The target is a Helicobacter antitoxin of the YwqK toxin-antitoxin family, possibly just one domain of it. The site lies mostly on its strands, where aromatic and aliphatic side chains mix with some charged ones.

Target sequence: MFQRFFSILCIYTAFLYSSPTCTTIIDETTLQGTCKGILKHGKFIGYHKNGMLAWEVHFKNNILHGKFTHFYPNGNIYFTGFYKNGMLDGSFKQYNQYDEALHANFKKGVLHNWLYTLYDDKKLEALRYYYGKLILQKYLDQ

Starting binder, a nanobody: DVQLVESGGGLVQPGGSLRLSCAASESTSKYPFMAWYRQGPGEQRELVAVIMFFGNASYADSVKGRFTISRDNAKNMVYLLMSNLRPEDTAVYYCNRLSRRPWGQGTQVTVSS

Predicted structure:
Amino acid sequence: MFQRFFSILCIYTAFLYSSPTCTTIIDETTLQGTCKGILKHGKFIGYHKNGMLAWEVHFKNNILHGKFTHFYPNGNIYFTGFYKNGMLDGSFKQYNQYDEALHANFKKGVLHNWLYTLYDDKKLEALRYYYGKLILQKYLDQ
Amino acid sequence: DVQLVESGGGLVQPGGSLRLSCAASESTSKYPFMAWYRQGPGEQRELVAVIMFFGNASYADSVKGRFTISRDNAKNMVYLLMSNLRPEDTAVYYCNRLSRRPWGQGTQVTVSS
Repeated sequence: MFQRFFSILCIYTAFLYSSPTCTTIIDETTLQGTCKGILKHGKFIGYHKNGMLAWEVHFKNNILHGKFTHFYPNGNIYFTGFYKNGMLDGSFKQYNQYDEALHANFKKGVLHNWLYTLYDDKKLEALRYYYGKLILQKYLDQ
Repeated sequence: DVQLVESGGGLVQPGGSLRLSCAASESTSKYPFMAWYRQGPGEQRELVAVIMFFGNASYADSVKGRFTISRDNAKNMVYLLMSNLRPEDTAVYYCNRLSRRPWGQGTQVTVSS
């Protein structure tokens, strides 16, 4: 009885461990993560051809929800931000190879509040948004 | 650095349509934040439209509902589809990656009967 029960648990655990992973595709990259039933749920991860981390995203029942990050092949952050119920919501940051950065804020899928352009971590320009409407532009580099 | 070339401008009657193109010398996926600006006679250059990663767009209030920004990363292209054009849309139009980088030649749009 106990040996069969343990064997069933081992087989069940091995089956779950070796079962097909839950996958999705973002920007031609296959990401793997977990399912809650048939629904994508939790962190999904994908890799560059060189084996370095390319994507980390989060789902809640098939819907993008939580932090997302895209990486350059060298492991530096390309961009990072947040989804809430499938819409951009919260801070967003982008970096490129020219020491340029963008810091923005989203609410319900649209730009809202401040957007800054930066060079070498110094703010150069600010845009202010009210629910997708640009309401102010100013230069900060004096 | 990326080179950006604007085209597709011209003379059009009020209510007409034009599609502007911005050809990039490298993939615009490195710049997931691209924008169109315009400068009318005697005016300061103003932001018209922005497109971000995955196609998120925003517009100046004066063009919202009439203009559409789009991007084709496979062709290294950014577009501005302008509909229901008005005389006040007359300007030189420029594309750039929302930063203080060098401007291209631009493309002239003239809306006149």

Numbering is sequential along each chain, without an antibody scheme. All structures and effects come from comparing computed models of the interface, and none is measured.

What does R101V, in the binder's CDR3, do to binding?

Prediction: Computed binding stays about level. R101 forms a salt bridge with target E100, which valine only grazes. The bridge seems dispensable, perhaps because binder R97 also pairs with E100. The starting design is kept.

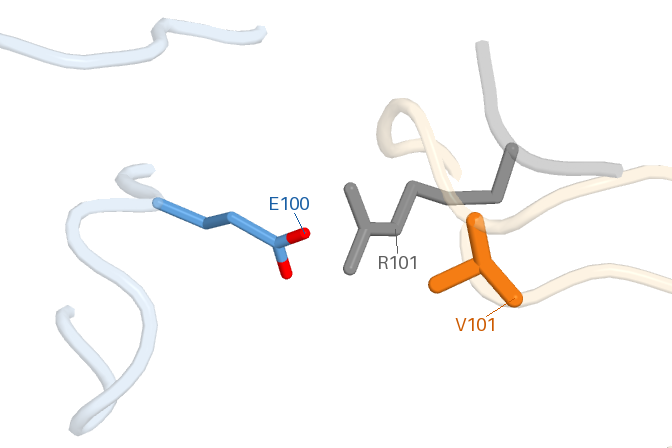
R101V beside target E100, with the old side chain gray, the new one orange and target residues blue. Here and below, any dashes link polar atoms that lie close in one sampled model; the text follows the consensus of the predictions, so the two can differ.

How does P32M in CDR1 fare?

Prediction: The calculation has no real preference. Proline rests against target Y78 and Q94. In a shifted pose, methionine reaches target F79, L88 and F92 and makes a backbone hydrogen bond to Q94, but binder S29 loses its bond to target Y78. Gains and losses may cancel, and proline stays.

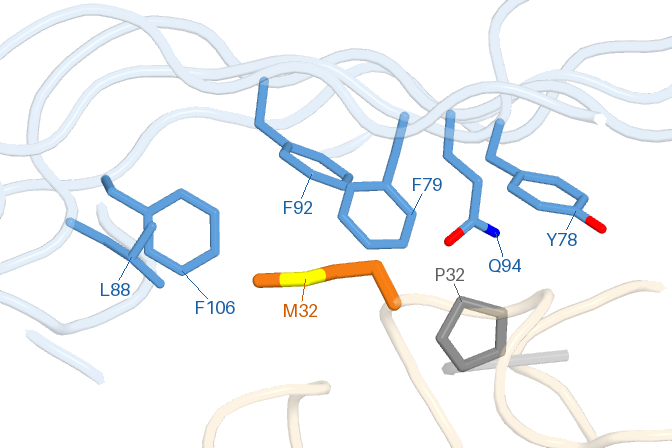
P32M with target Y78, F79, L88, F92, Q94 and F106.

What happens when M52D puts a charge in CDR2?

Prediction: Binding is expected to change little. Methionine lies against target F92, F106 and L111, whereas aspartate finds no lasting partner. The pose shifts and binder F33 moves onto target F92 and F106, which may compensate. The mutation is not kept.

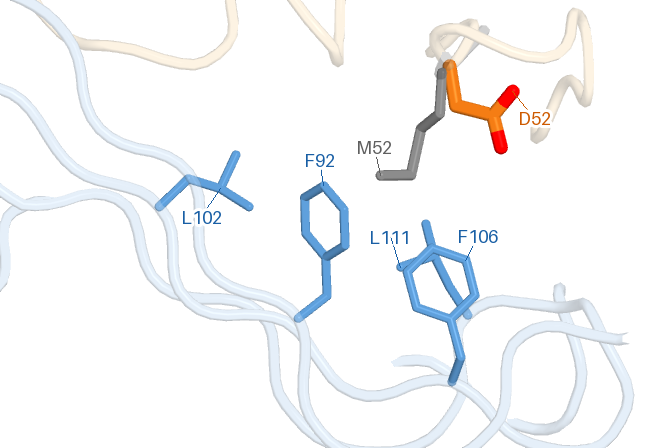
M52D with target F92, L102, F106 and L111.

Does F54L, which removes a ring from CDR2, matter?

Prediction: By the model, this variant is about as likely to bind as the starting design. Leucine settles against target Y83, which phenylalanine only brushes, and binder L98 gains contact with target L102. The added packing brings no clear advantage and is not carried forward.

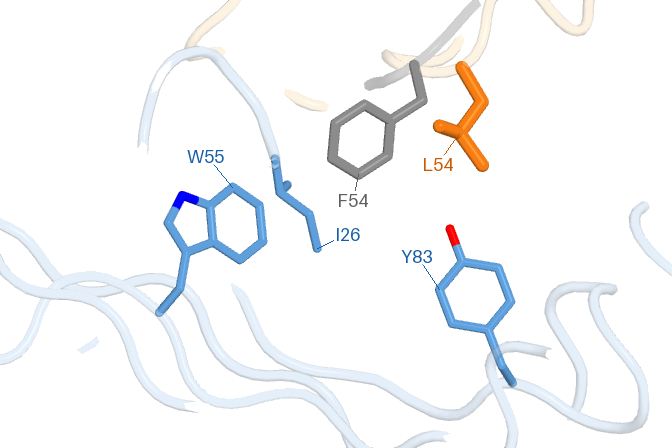
F54L with target I26, W55 and Y83.

What is the effect of N56M, also in CDR2?

Prediction: It is predicted to strengthen binding. Asparagine hardly reaches target L88 and G109, while methionine packs against target F106 and L111. A longer, nonpolar side chain plausibly suits this hydrophobic patch, although contacts elsewhere also rearrange, with binder Y37 meeting target E125. This becomes the best design so far.

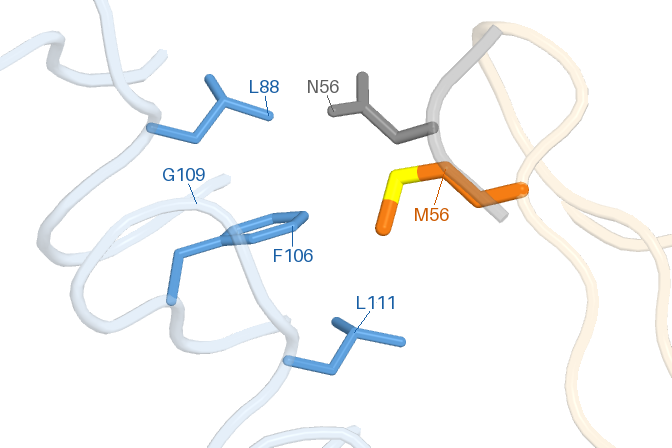
N56M with target L88, F106, G109 and L111.

With N56M in place, what does S29F in CDR1 do?

Prediction: Computed binding goes down. Serine now only skims target Y78, and phenylalanine makes a backbone hydrogen bond to it. The ring gains no packing partner, but the contacts do not really explain the decline. Serine stays.

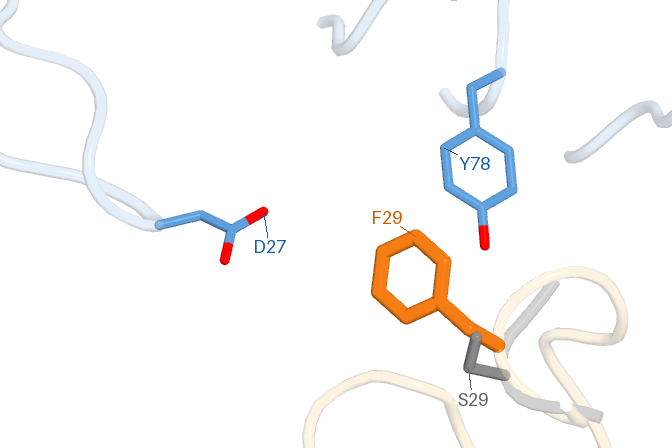
S29F with target D27 and Y78.

How does the branched side chain of P32I compare with proline?

Prediction: It is neither favored nor disfavored by the calculation. Isoleucine keeps proline's contacts with target Q94 and L102 and adds E100 and A101. Binder Y31 and F33, however, lose target Y98 and L115 respectively, possibly offsetting the gain. The N56M design remains the reference.

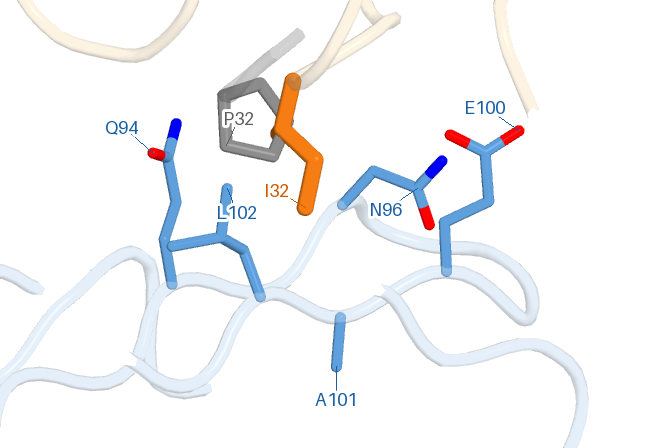
P32I with target Q94, N96, E100, A101 and L102.

What follows from F54D, which exchanges a CDR2 ring for an acid?

Prediction: Computed binding rises sharply. Phenylalanine leans on target F79 in this design, while aspartate merely brushes target L88. The pose shifts, bringing binder P32 onto target F79 and F92, and binder F33 onto F92 as well. The benefit may come from this reseating of CDR1, which the nonpolar leucine tried earlier does not produce. F54D joins N56M in the best design so far.

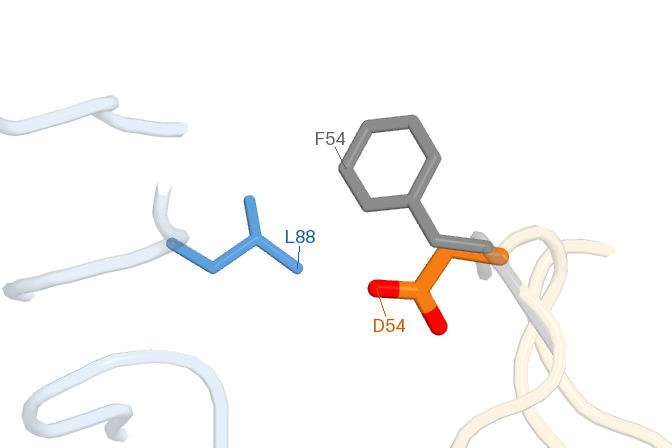
F54D near target L88, with the old binder laid onto the new pose.

How does this design respond to S58F in CDR2?

Prediction: It becomes far less likely to bind, by the model. Serine sits lightly against target L111, Y129 and G132, and with phenylalanine the binder cannot be placed reliably. The ring may be too bulky here, though that is uncertain. The variant is dropped.

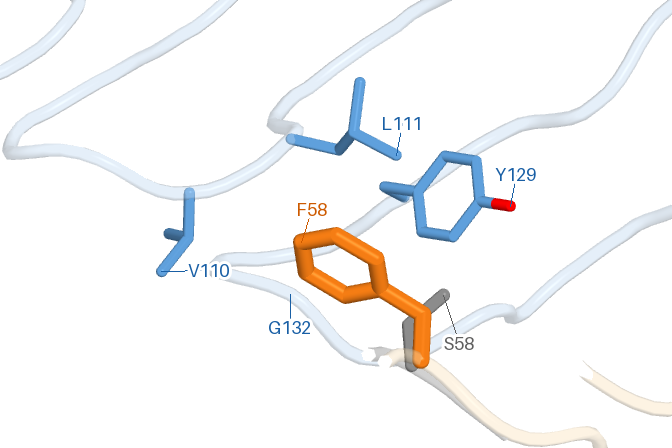
S58F laid onto the earlier design's pose, with target V110, L111, Y129 and G132.

What does adding a positive charge to CDR3 with S99R do?

Prediction: It is strongly disfavored by the calculation. Serine only grazes target N96 and E100, and arginine forms a salt bridge with E100. Yet in the binder's framework, R45 and L47 lose backbone hydrogen bonds to target Q137, and Y37 leaves target E125. These losses may outweigh the bridge, and serine is retained.

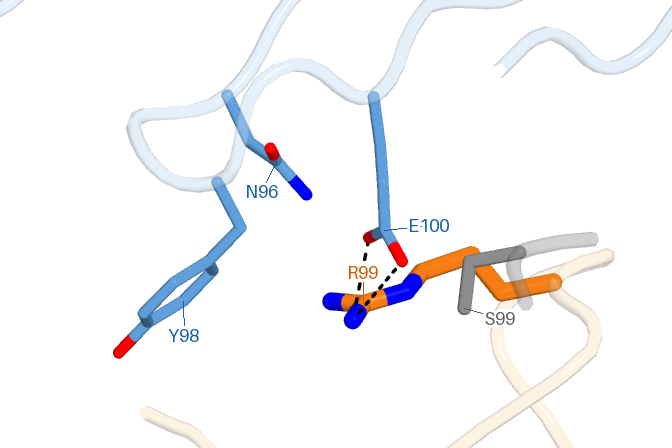
S99R with target N96, Y98 and E100.

What if R101G removes a CDR3 side chain altogether?

Prediction: Binding is predicted to weaken greatly. Both residues scarcely reach target E100, but the framework's backbone bonds to target Q137 vanish with glycine. Since valine is tolerated in the starting design, glycine's flexibility is a likelier cause than lost charge, though the backgrounds differ. R101 stays.

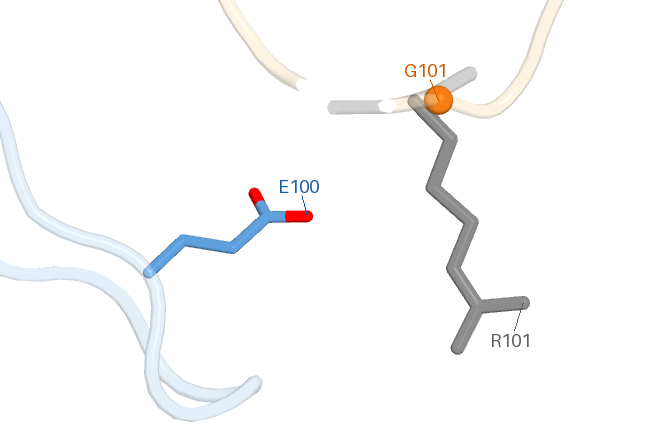
R101G beside target E100.

And what does glycine do nearby, as S99G?

Prediction: Computed binding falls steeply. Serine's faint contacts with target N96 and E100 disappear, the pose shifts, and the framework loses its hold on target E125 and Q137. Arginine here costs the same framework contacts, suggesting that serine supports a suitable loop shape. It is kept.

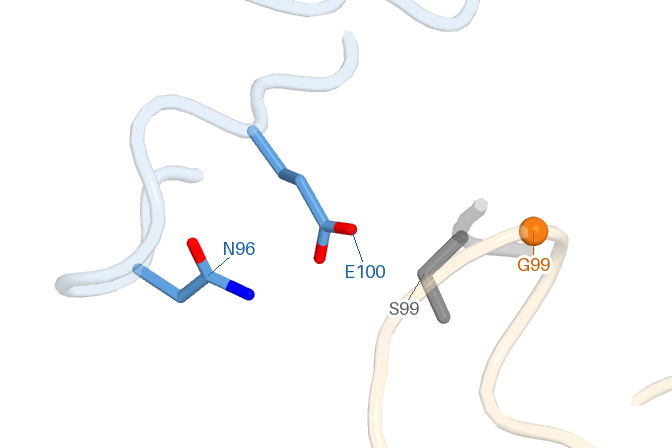
S99G with target N96 and E100.

How does R100V, in the same loop, fare?

Prediction: The model finds this variant much less likely to bind. Arginine lies against target Y119 and L124, whereas valine contacts target E100, and the salt bridge from binder R97 to E100 breaks. Arginine's reach may be what this position needs. The mutation is discarded.

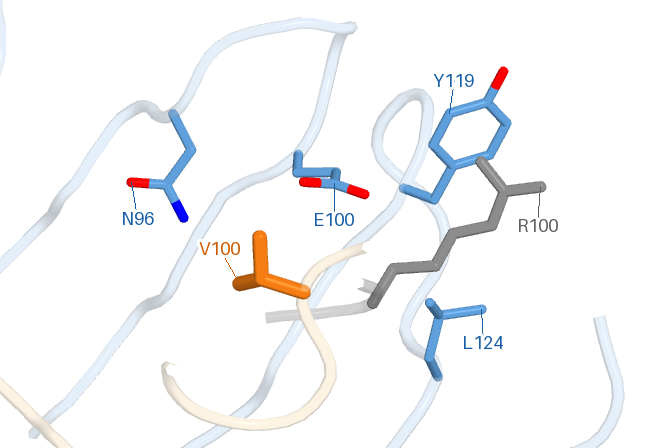
R100V with target N96, E100, Y119 and L124.

What does S29F do in the design carrying both F54D and N56M?

Prediction: This time it is favored by the calculation. Serine has no stable target contact in this pose, while the ring packs against target D27. The shift that accompanies F54D may explain why the same mutation now has the opposite effect. S29F is added to the best design so far.

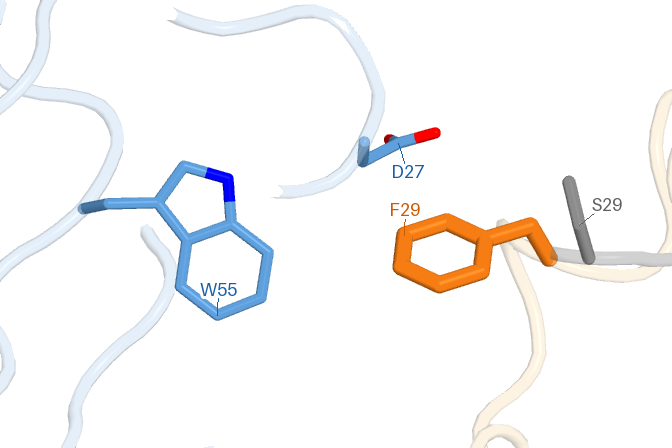
S29F with target D27 and W55.

What comes of exchanging that ring for a flexible chain, with F29M?

Prediction: The mutation is expected to weaken binding. Methionine loses the contact with target D27 and finds no steady replacement. This supports the idea that the broad, rigid ring is useful in this pose, and F29 stays.

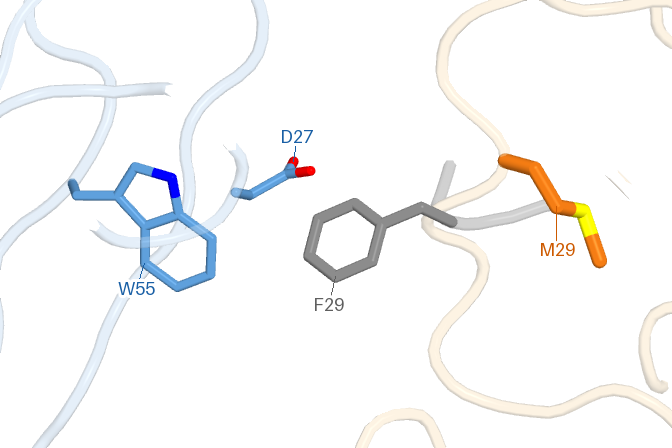
F29M with target D27 and W55.

How does leucine do in CDR3, as R100L?

Prediction: Computed binding drops a long way. Like valine, leucine gives up target Y119 and L124 for E100. Binder R45 also loses its backbone bond to target Q137, and binder D61 its salt bridge with target K133. Shorter nonpolar side chains appear unable to replace arginine, which remains.

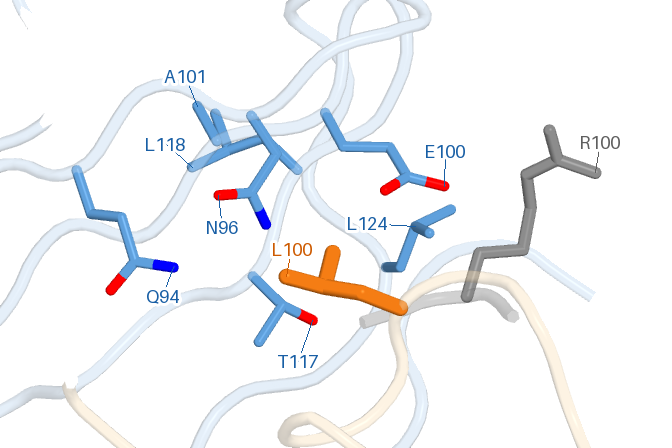
R100L with nearby target residues, including N96, E100, T117 and L124.

What is the effect of F33E in CDR1?

Prediction: The calculation heavily disfavors it. Phenylalanine nestles among target F92, L102, F106, L111 and L115, and with glutamate the model finds no dependable placement for the binder. Burying a charge among these nonpolar side chains is probably costly, as is losing the ring. F33 is retained.

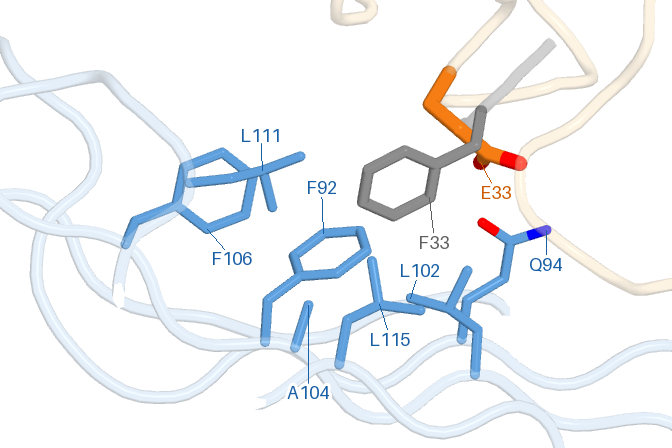
F33E with target F92, Q94, L102, A104, F106, L111 and L115.

What does an aromatic ring do in CDR2, as M52F?

Prediction: Modelled binding is essentially unchanged. Phenylalanine keeps methionine's contacts with target L88 and F106 and adds F92. With aspartate also neutral earlier, this position seems tolerant. Methionine stays.

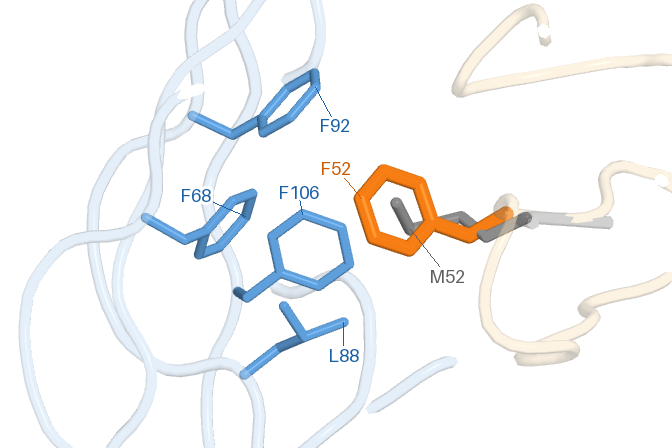
M52F with target F68, L88, F92 and F106.

The best design overall carries S29F, F54D and N56M. By the model, it is far more likely to bind than the starting nanobody, and its interface is predicted with confidence.

Final sequence: DVQLVESGGGLVQPGGSLRLSCAASESTFKYPFMAWYRQGPGEQRELVAVIMFDGMASYADSVKGRFTISRDNAKNMVYLLMSNLRPEDTAVYYCNRLSRRPWGQGTQVTVSS

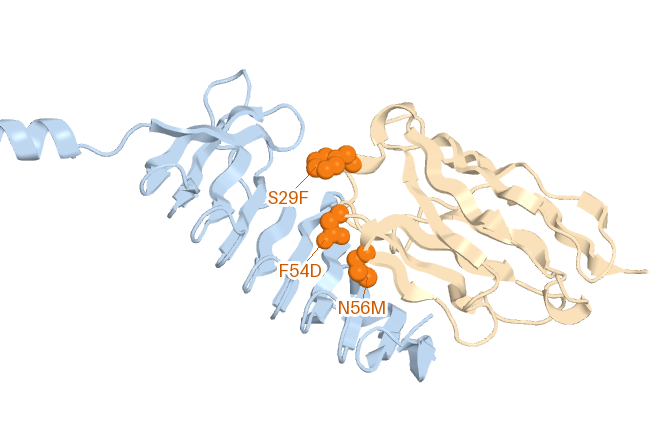
The final complex, with the target pale blue, the binder pale orange and the side chains that differ from the start as orange spheres.

Against this target, the predictions favor covering the hydrophobic face with nonpolar side chains. The binder's aromatic F33 sits in the patch around target F92, L102 and F106, while its M56 reaches target V110 and L111. Aspartate is preferred to phenylalanine at binder position 54, apparently for the pose it allows, and a ring at position 29 helps only in the design that has this aspartate. Binder positions 32 and 52 tolerate the changes tried but gain nothing from extra contacts.

In CDR3, the calculation favors serine at 99 and a long arginine at 100, lying against target Y119 and L124. The binder's framework also seems worth preserving, especially the backbone hydrogen bonds from R45 and L47 to target Q137, which several strongly disfavored variants disrupt. The binder changes that the predictions advise against are an acid at 33, a bulky ring at 58, arginine at 99, shorter nonpolar side chains at 100, and glycine at 99 or 101.